# Fitting a helical minibinder to a ribonuclease inhibitor-like protein

How do you cover a greasy surface that has charges and exposed backbone along its edges? That was the problem posed by our target, a ribonuclease inhibitor-like protein from Megalobrama amblycephala. Its site combined a leucine-bearing helix, nonpolar loops and a strand carrying lysine and arginine.

The target: MSFNDLQDSGVKLLSDGLKSPNCQLEKLRLCGCKVTDIGCGYLASALRSNPSHLRELDLRGNNLGESGVKMLSDLLNDPNCTLNKFMYVEQ

The 65-residue starting binder: MEELLIFLLLNGPPEEAFRLFVVAAASQEEDEDEDFDKLKKRTFKKWEKPFKKILKKVEKLKASQ

This is the structural model for those sequences.
């Protein structure tokens, strides 16, 4: 059973779950999950449109592109967003 | 966490829903030194039985719709 091949479609379904007011996830590790800028868009939309508890997002090992990185990095400065840690660079 | 699994089961195939749930649940663990692949496998085993019970509940809900 593969937990790493979620792709953007898996991220979309998970992102829709994050929008639920009952969702209390604080951390999400999607390392090496074949997420692109499309999946980043789903995540960014979810984190903006409904209050979430998510504070940390780890997307290392994905190919997000400059667009994907910017969409999620901008959330770190959004006063309506709870995100305060975004990891995407391998080191 | 059960509420997330119910949501995922209502909106996606059961195996995909459980994979997504395991990744989300494993992400909440505080031991950052543990290999995340190993943590996902442990989380999978922990939730296997509750998953089957919740899946039956969700299937019943879908049948009543």
């Amino acid at each position: 059973m593969s937990f790493n091949d979620l792709q953007d479609s898996g991220v979309k379904l998970l992102s829709d779950g994050l929008k639920s007011p009952n969702c209390q996830l604080e951390k999400l590790r999607l390392c090496g999950c074949k997420v692109t800028d499309i999946g980043c868009g789903y995540l960014a939309s979810a984190l903006r449109s409904n209050p979430s508890h998510l504070r940390e997002l780890d997307l290392r090992g994905n190919n997000l592109g400059e667009s994907g990185v910017k969409m999620l990095s901008d959330l770190l400065n959004d006063p309506n967003c709870t995100l305060n840690k975004f990891m995407y660079v391998e080191q | 966490m059960e509420e997330l699994l119910i949501f995922l089961l209502l909106n996606g195939p059961p195996e995909e829903a459980f994979r997504l749930f395991v990744v989300a649940a494993a992400s909440q663990e505080e031991d950052e030194d543990e290999d995340f692949d190993k943590l996902k496998k442990r989380t999978f085993k922990k939730w296997e039985k509750p998953f089957k019970k919740i899946l039956k509940k969700v299937e019943k809900l879908k049948a009543s719709q």

Binder helix 1 lay against target L13, D16, G17 and L25. Helix 2 ran from target F3 to the strand at K27 to R29, and helix 3 touched target M1, F3 and R29. Every structure here was modeled, so take each effect on binding as a prediction. Each mutant was built on the baseline, the best design up to that point, and compared with it. Edits always name binder positions.

## The target's helix and opening loop

In our computational screen, the mutant combining L8W, E16K, A24V and F36Q was predicted to weaken binding. Binder W8 and K16 gained hydrogen bonds, and V24 reached beyond target L25 to L14 and L28. But Q36 barely touched target R29, where phenylalanine had packed, and binder Q28 lost its bond to the target's E26 backbone. Those losses may have outweighed the gains.

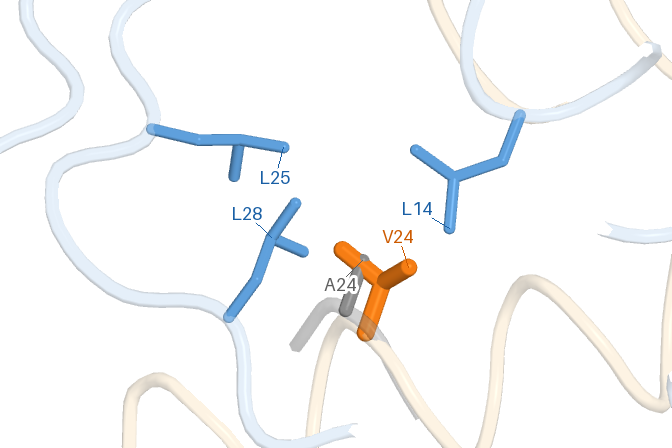
A24V beside target L14, L25 and L28, with the old side chain gray, the new one orange and target residues blue. Each close-up shows one of several predicted models, with close polar atoms joined by dashes; some don't hold up in repeat predictions, and the text doesn't count them.

What E3L, R19Q, E29W and F44M did to predicted binding was reduce it. Binder L3 packed on target N22, and Q19 still lay against target M1 and F3. However, W29 lost the backbone hydrogen bond to target K27, and M44 no longer reached target F3. Either loss could have mattered.

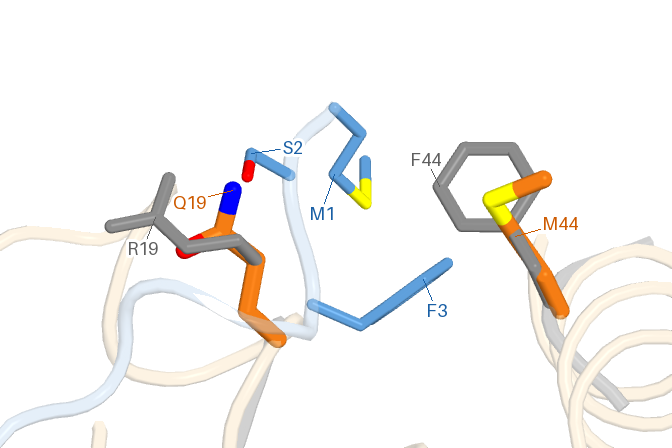
R19Q and F44M with target M1, S2 and F3.

The short version for F7M with F44K: likely worse binding. Binder F7 had rested on target D16 and G17, where glycine's lack of a side chain leaves room for a flat ring. Methionine only brushed target S20, while K44 lost hold of target M1 and F3. Two aromatic contacts went with little in exchange.

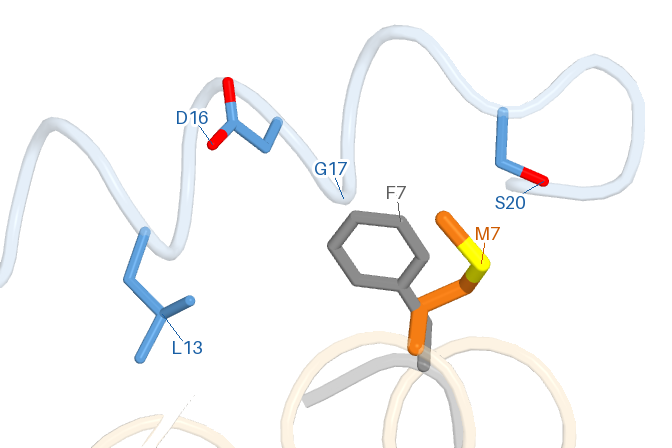
F7M with target L13, D16, G17 and S20.

The computed verdict on F7L with V23I was reduced binding. Leucine kept target G17 but lost D16, and isoleucine kept target F3 but lost L6. Both edits preserved nonpolar character, so shape was the likelier issue. The starting design remained the baseline.

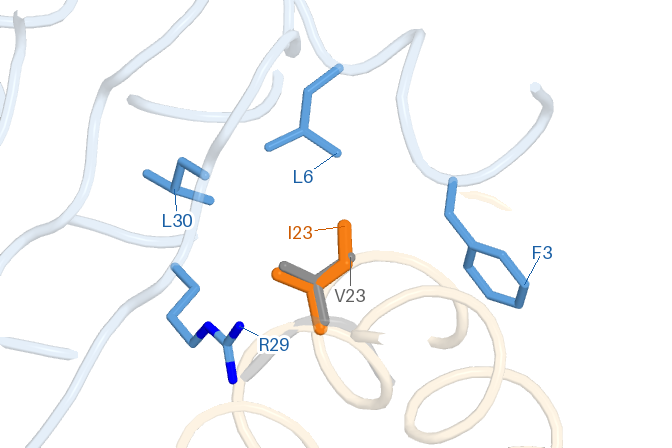
V23I with target F3, L6, R29 and L30.

## The margins of the site

With E3W and E30Y, affinity was estimated to be higher than the baseline's. The two glutamates had scarcely touched the target. Now binder W3 spread across target S20, N22 and C23, and Y30 packed on target R29. Rings can lie against polar residues, including arginine's flat guanidinium group, and that added coverage probably helped. Both edits entered the baseline.

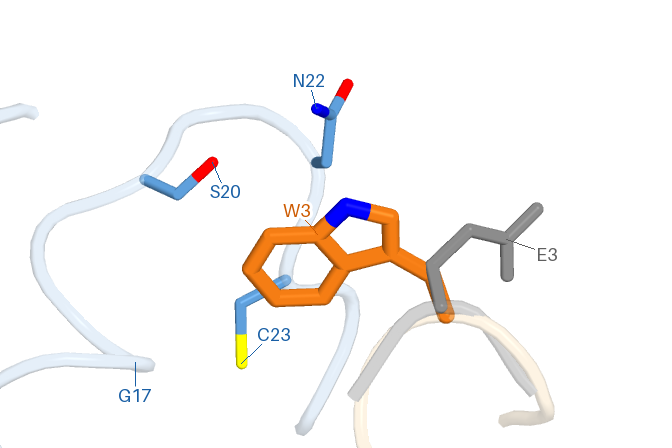
E3W with target G17, S20, N22 and C23.

With W3E, G12A, E16T and V23I in place, predicted binding fell. The restored glutamate hydrogen-bonded to target N22 but gave up S20 and C23. Binder A12 still only grazed target L13, T16 made no lasting contact, and I23 again missed target L6. One polar bond apparently could not repay the lost packing.

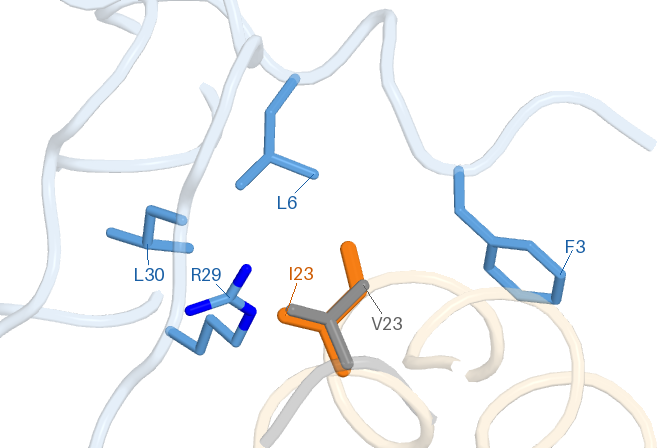
V23I with target F3, L6, R29 and L30.

Our screen predicted that E16L, R19K, Y30F and F44I would strengthen binding. Binder L16 packed on target G10 and L13, where glutamate had made only glancing contact. K19 extended from target F3 to M1 and L6 and hydrogen-bonded to the S2 backbone, a good use of lysine's greasy stem and polar tip. F30 kept target R29 and added a backbone bond to K27, while I44 retained target M1 and F3. No single edit could claim the credit, and all four joined the baseline.

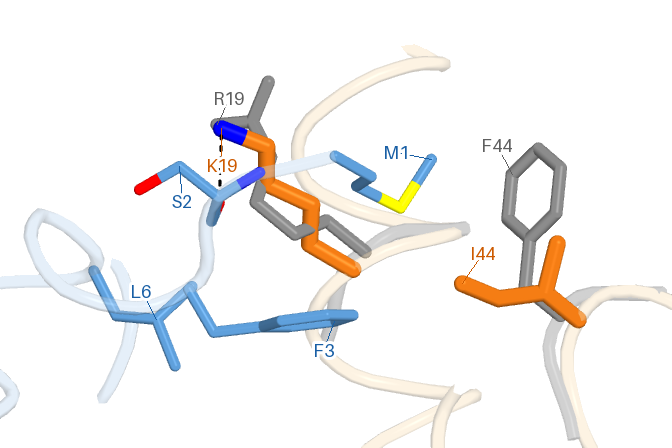
R19K and F44I with target M1, S2, F3 and L6.

## Helix 2 and its neighbors

What F7Y with S27R did to modeled binding was reduce it sharply. Tyrosine hydrogen-bonded to the backbone of target L13 and G17. Arginine formed a salt bridge with target E56, but it lost serine's bond to the R29 backbone and brought positive charge close to target K27 and R29. The binder shifted, and its L16 came off the target helix. Repulsion and crowding were plausible causes.

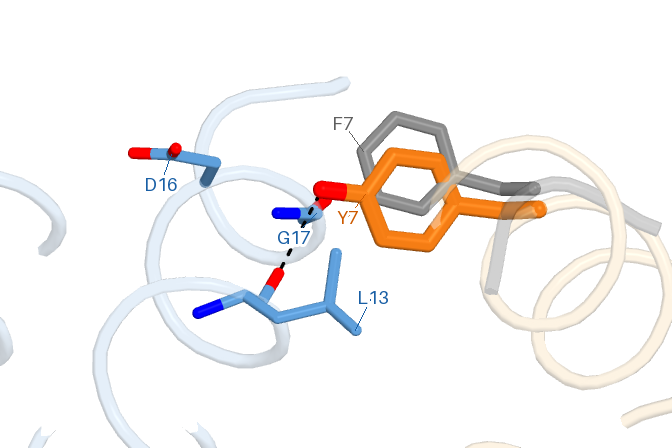
F7Y with target L13, D16 and G17.

The short version for K19R with L20F: likely much worse binding. Binder F20 reached target Q7, V11 and L30 but abandoned L6 and L13. R19 lost the bond to target S2, and binder V22 and V23 both left target F3. The larger ring may have propped helix 2 away from its neighbors' contacts.

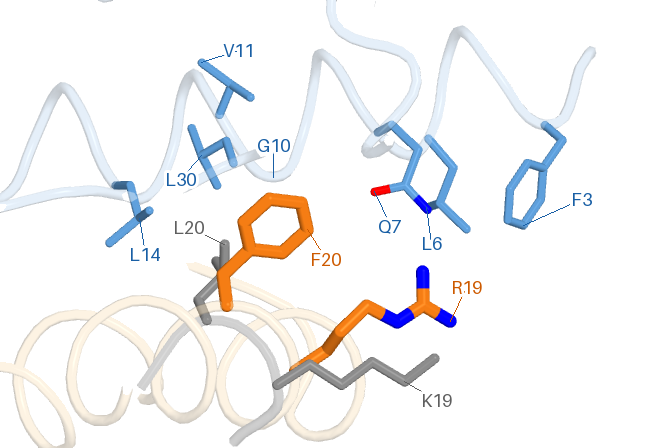
L20F and K19R with target F3, L6, G10, L14 and L30.

The predicted verdict on L4Y, K19M, V22L and F30Q was greatly reduced binding. Binder Y4 gained a bond to the target's L14 backbone. But methionine, lacking lysine's amine, lost the bond to target S2 and packed only on F3. Binder L22 lost target F3, and Q30 barely reached target R29, so the interface thinned in several places at once.

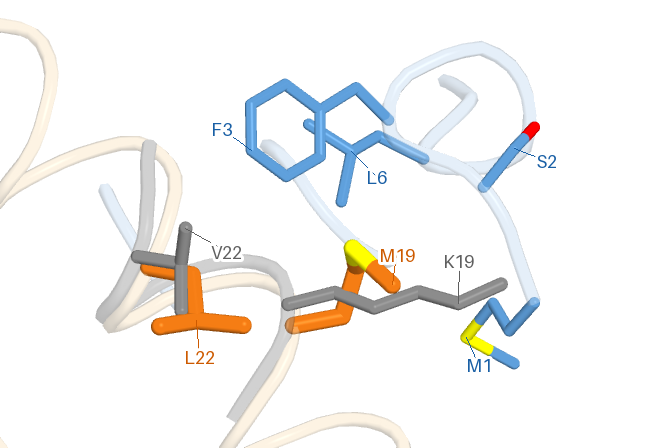
K19M and V22L with target M1, S2, F3 and L6.

For L4F, F7Y, K19R and K40Y, affinity was estimated to be lower than the baseline's. Binder F4 added target C23, Y7 again bonded to the target helix backbone, and Y40 added target S2. Arginine kept the S2 bond this time, yet it lost target F3 and L6, and binder V22 and I44 also left F3. Binder E32 approached the like-charged target D58. Disturbed packing around target F3 was one possible cause.

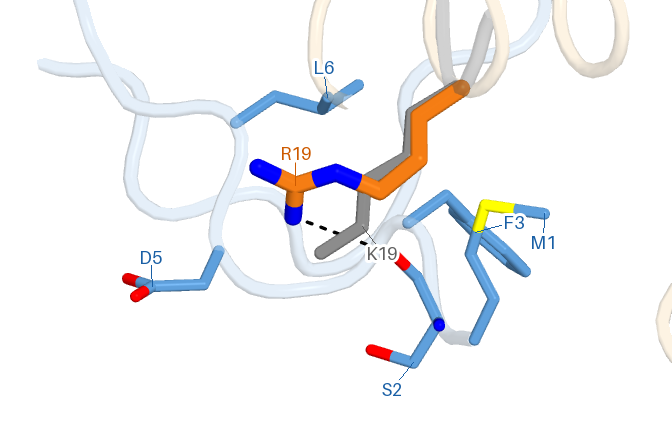
K19R with target M1, S2, F3 and L6.

## The strand and the surrounding loops

With F18W, S27V, Q28R and F36W in place, predicted binding fell steeply. The model could not place this mutant reliably, so no new contacts could explain the result. In the baseline, binder S27 and Q28 had hydrogen-bonded to the target backbone at E26, K27 and R29. Valine lacks serine's hydroxyl, and arginine adds charge near a positive strand, which made both edits suspects.

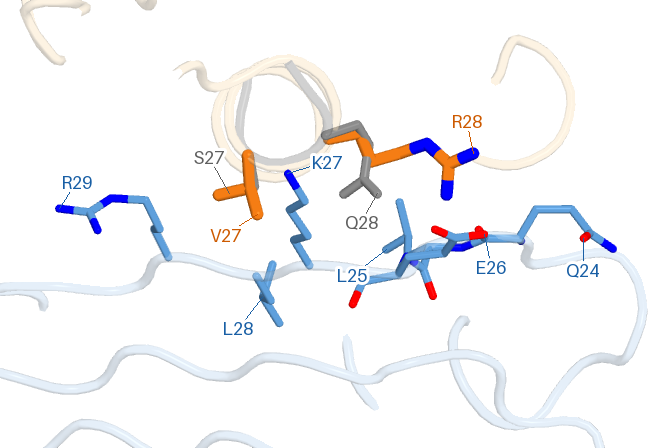
S27V and Q28R, overlaid on the baseline's pose, with target L25, E26, K27, L28 and R29.

In the screen, F7A with F36Y was predicted to weaken binding greatly. Binder Y36 kept its packing on target R29 and added a bond to that residue's backbone. Alanine, though, was too short to hold target D16 and G17. The missing ring seemed the likelier explanation, although the edits were not separated.

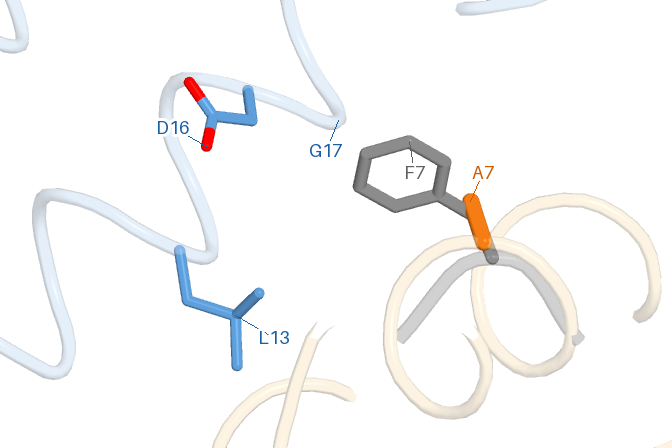
F7A with target L13, D16 and G17.

What W3H, A24V, F30D and F36W did to computed binding was cut it substantially. Histidine's smaller ring covered target N22 but not S20 or C23, and binder D30 lost both the packing on target R29 and the K27 backbone bond. V24 added target L14 and W36 kept target R29, apparently too little to offset the loss at both margins.

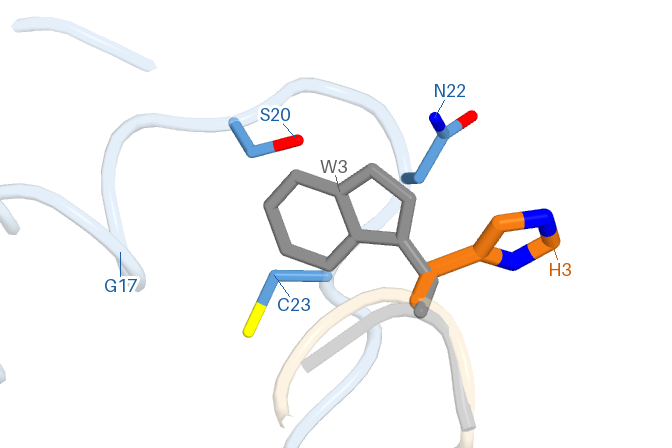
W3H with target G17, S20, N22 and C23.

The short version for F7T with V23Y: likely far worse binding. Binder Y23 expanded from target F3 to L6, L30 and C33 and hydrogen-bonded to N4. Threonine only skimmed target D16 and G17, and binder I44 lost target M1. Either the loss at position 7 or awkward bulk at 23 could have dominated.

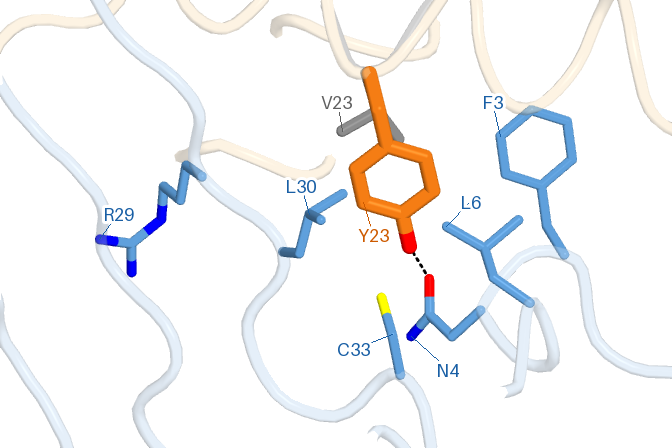
V23Y with target F3, N4, L6, L30 and C33.

The modeled verdict on W3A, K19E, F30D and E32D was severely reduced binding. Binder D30 formed a salt bridge with target K27 but gave up R29. A3 hardly touched target N22, E19 lost all of lysine's steady contacts, and D32 sat near the like-charged target E56. An exposed salt bridge competes with water, and probably could not replace so much packing.

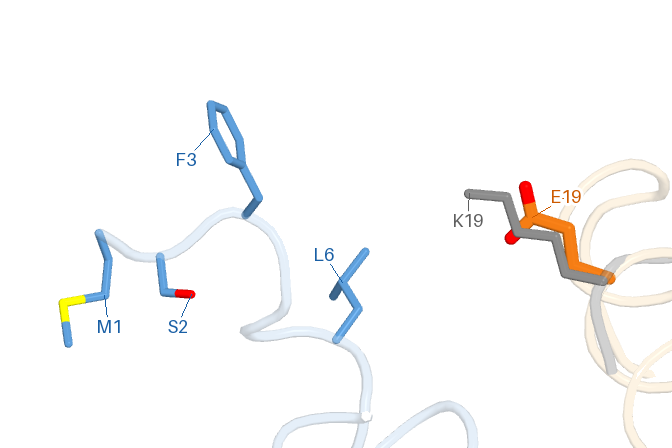
K19E with target M1, S2, F3 and L6.

For F7P with V23T, affinity was estimated to be far below the baseline's. Proline lost target D16 and G17 and, lacking a backbone NH, may also have distorted helix 1. Threonine resembles valine in shape, but it put a hydroxyl in largely nonpolar surroundings and barely touched target F3. Binder W3 also slipped off target S20.

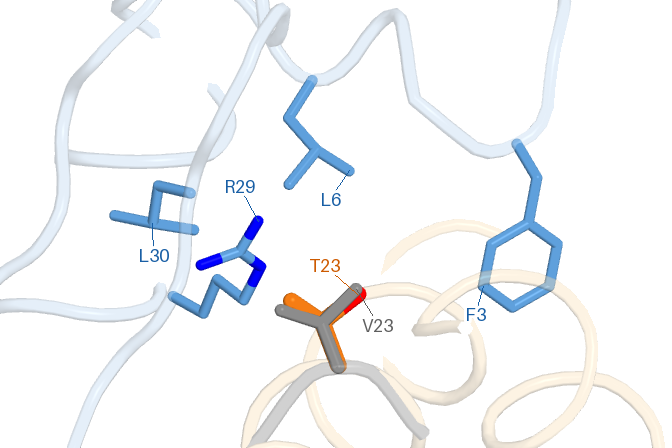
V23T with target F3, L6, R29 and L30.

## What this target wants from a binder

The best design overall carried E3W, E16L, R19K, E30F and F44I. It was predicted to bind far better than the start, with a confidently modeled interface.

Its sequence: MEWLLIFLLLNGPPELAFKLFVVAAASQEFDEDEDFDKLKKRTIKKWEKPFKKILKKVEKLKASQ

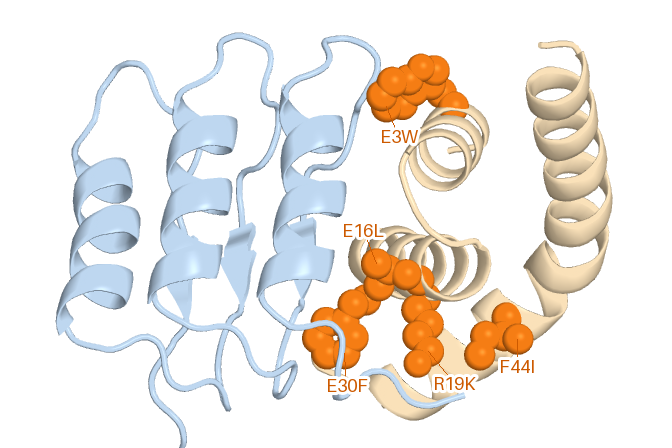
The final complex, with the target pale blue, the binder pale orange and side chains that differ from the start as orange spheres.

The predictions favored closely fitted packing, with the caution that edits always came in groups. On the target helix, that meant binder F7 over target D16 and G17, and leucines at binder positions 8, 16 and 20 around target L13. Every mutant that replaced F7 fared worse. Around target M1 and F3, the favored set was binder K19, which also bonded to the target's S2 backbone, with compact valines at 22 and 23, K40 and a nonpolar I44.

At the margins, the models preferred a broad ring at binder position 3 across target S20, N22 and C23, and aromatics at 30 and 36 against target R29. Binder L4 and A24 covered target L25, while polar S27 and Q28 satisfied the neighboring backbone.

The predictions argued against extra bulk at binder positions 20 and 23, acids at 3, 16, 19 and 30, and arginine facing the target's positive strand. Above all, they discouraged trading well-fitted packing for an isolated hydrogen bond or salt bridge.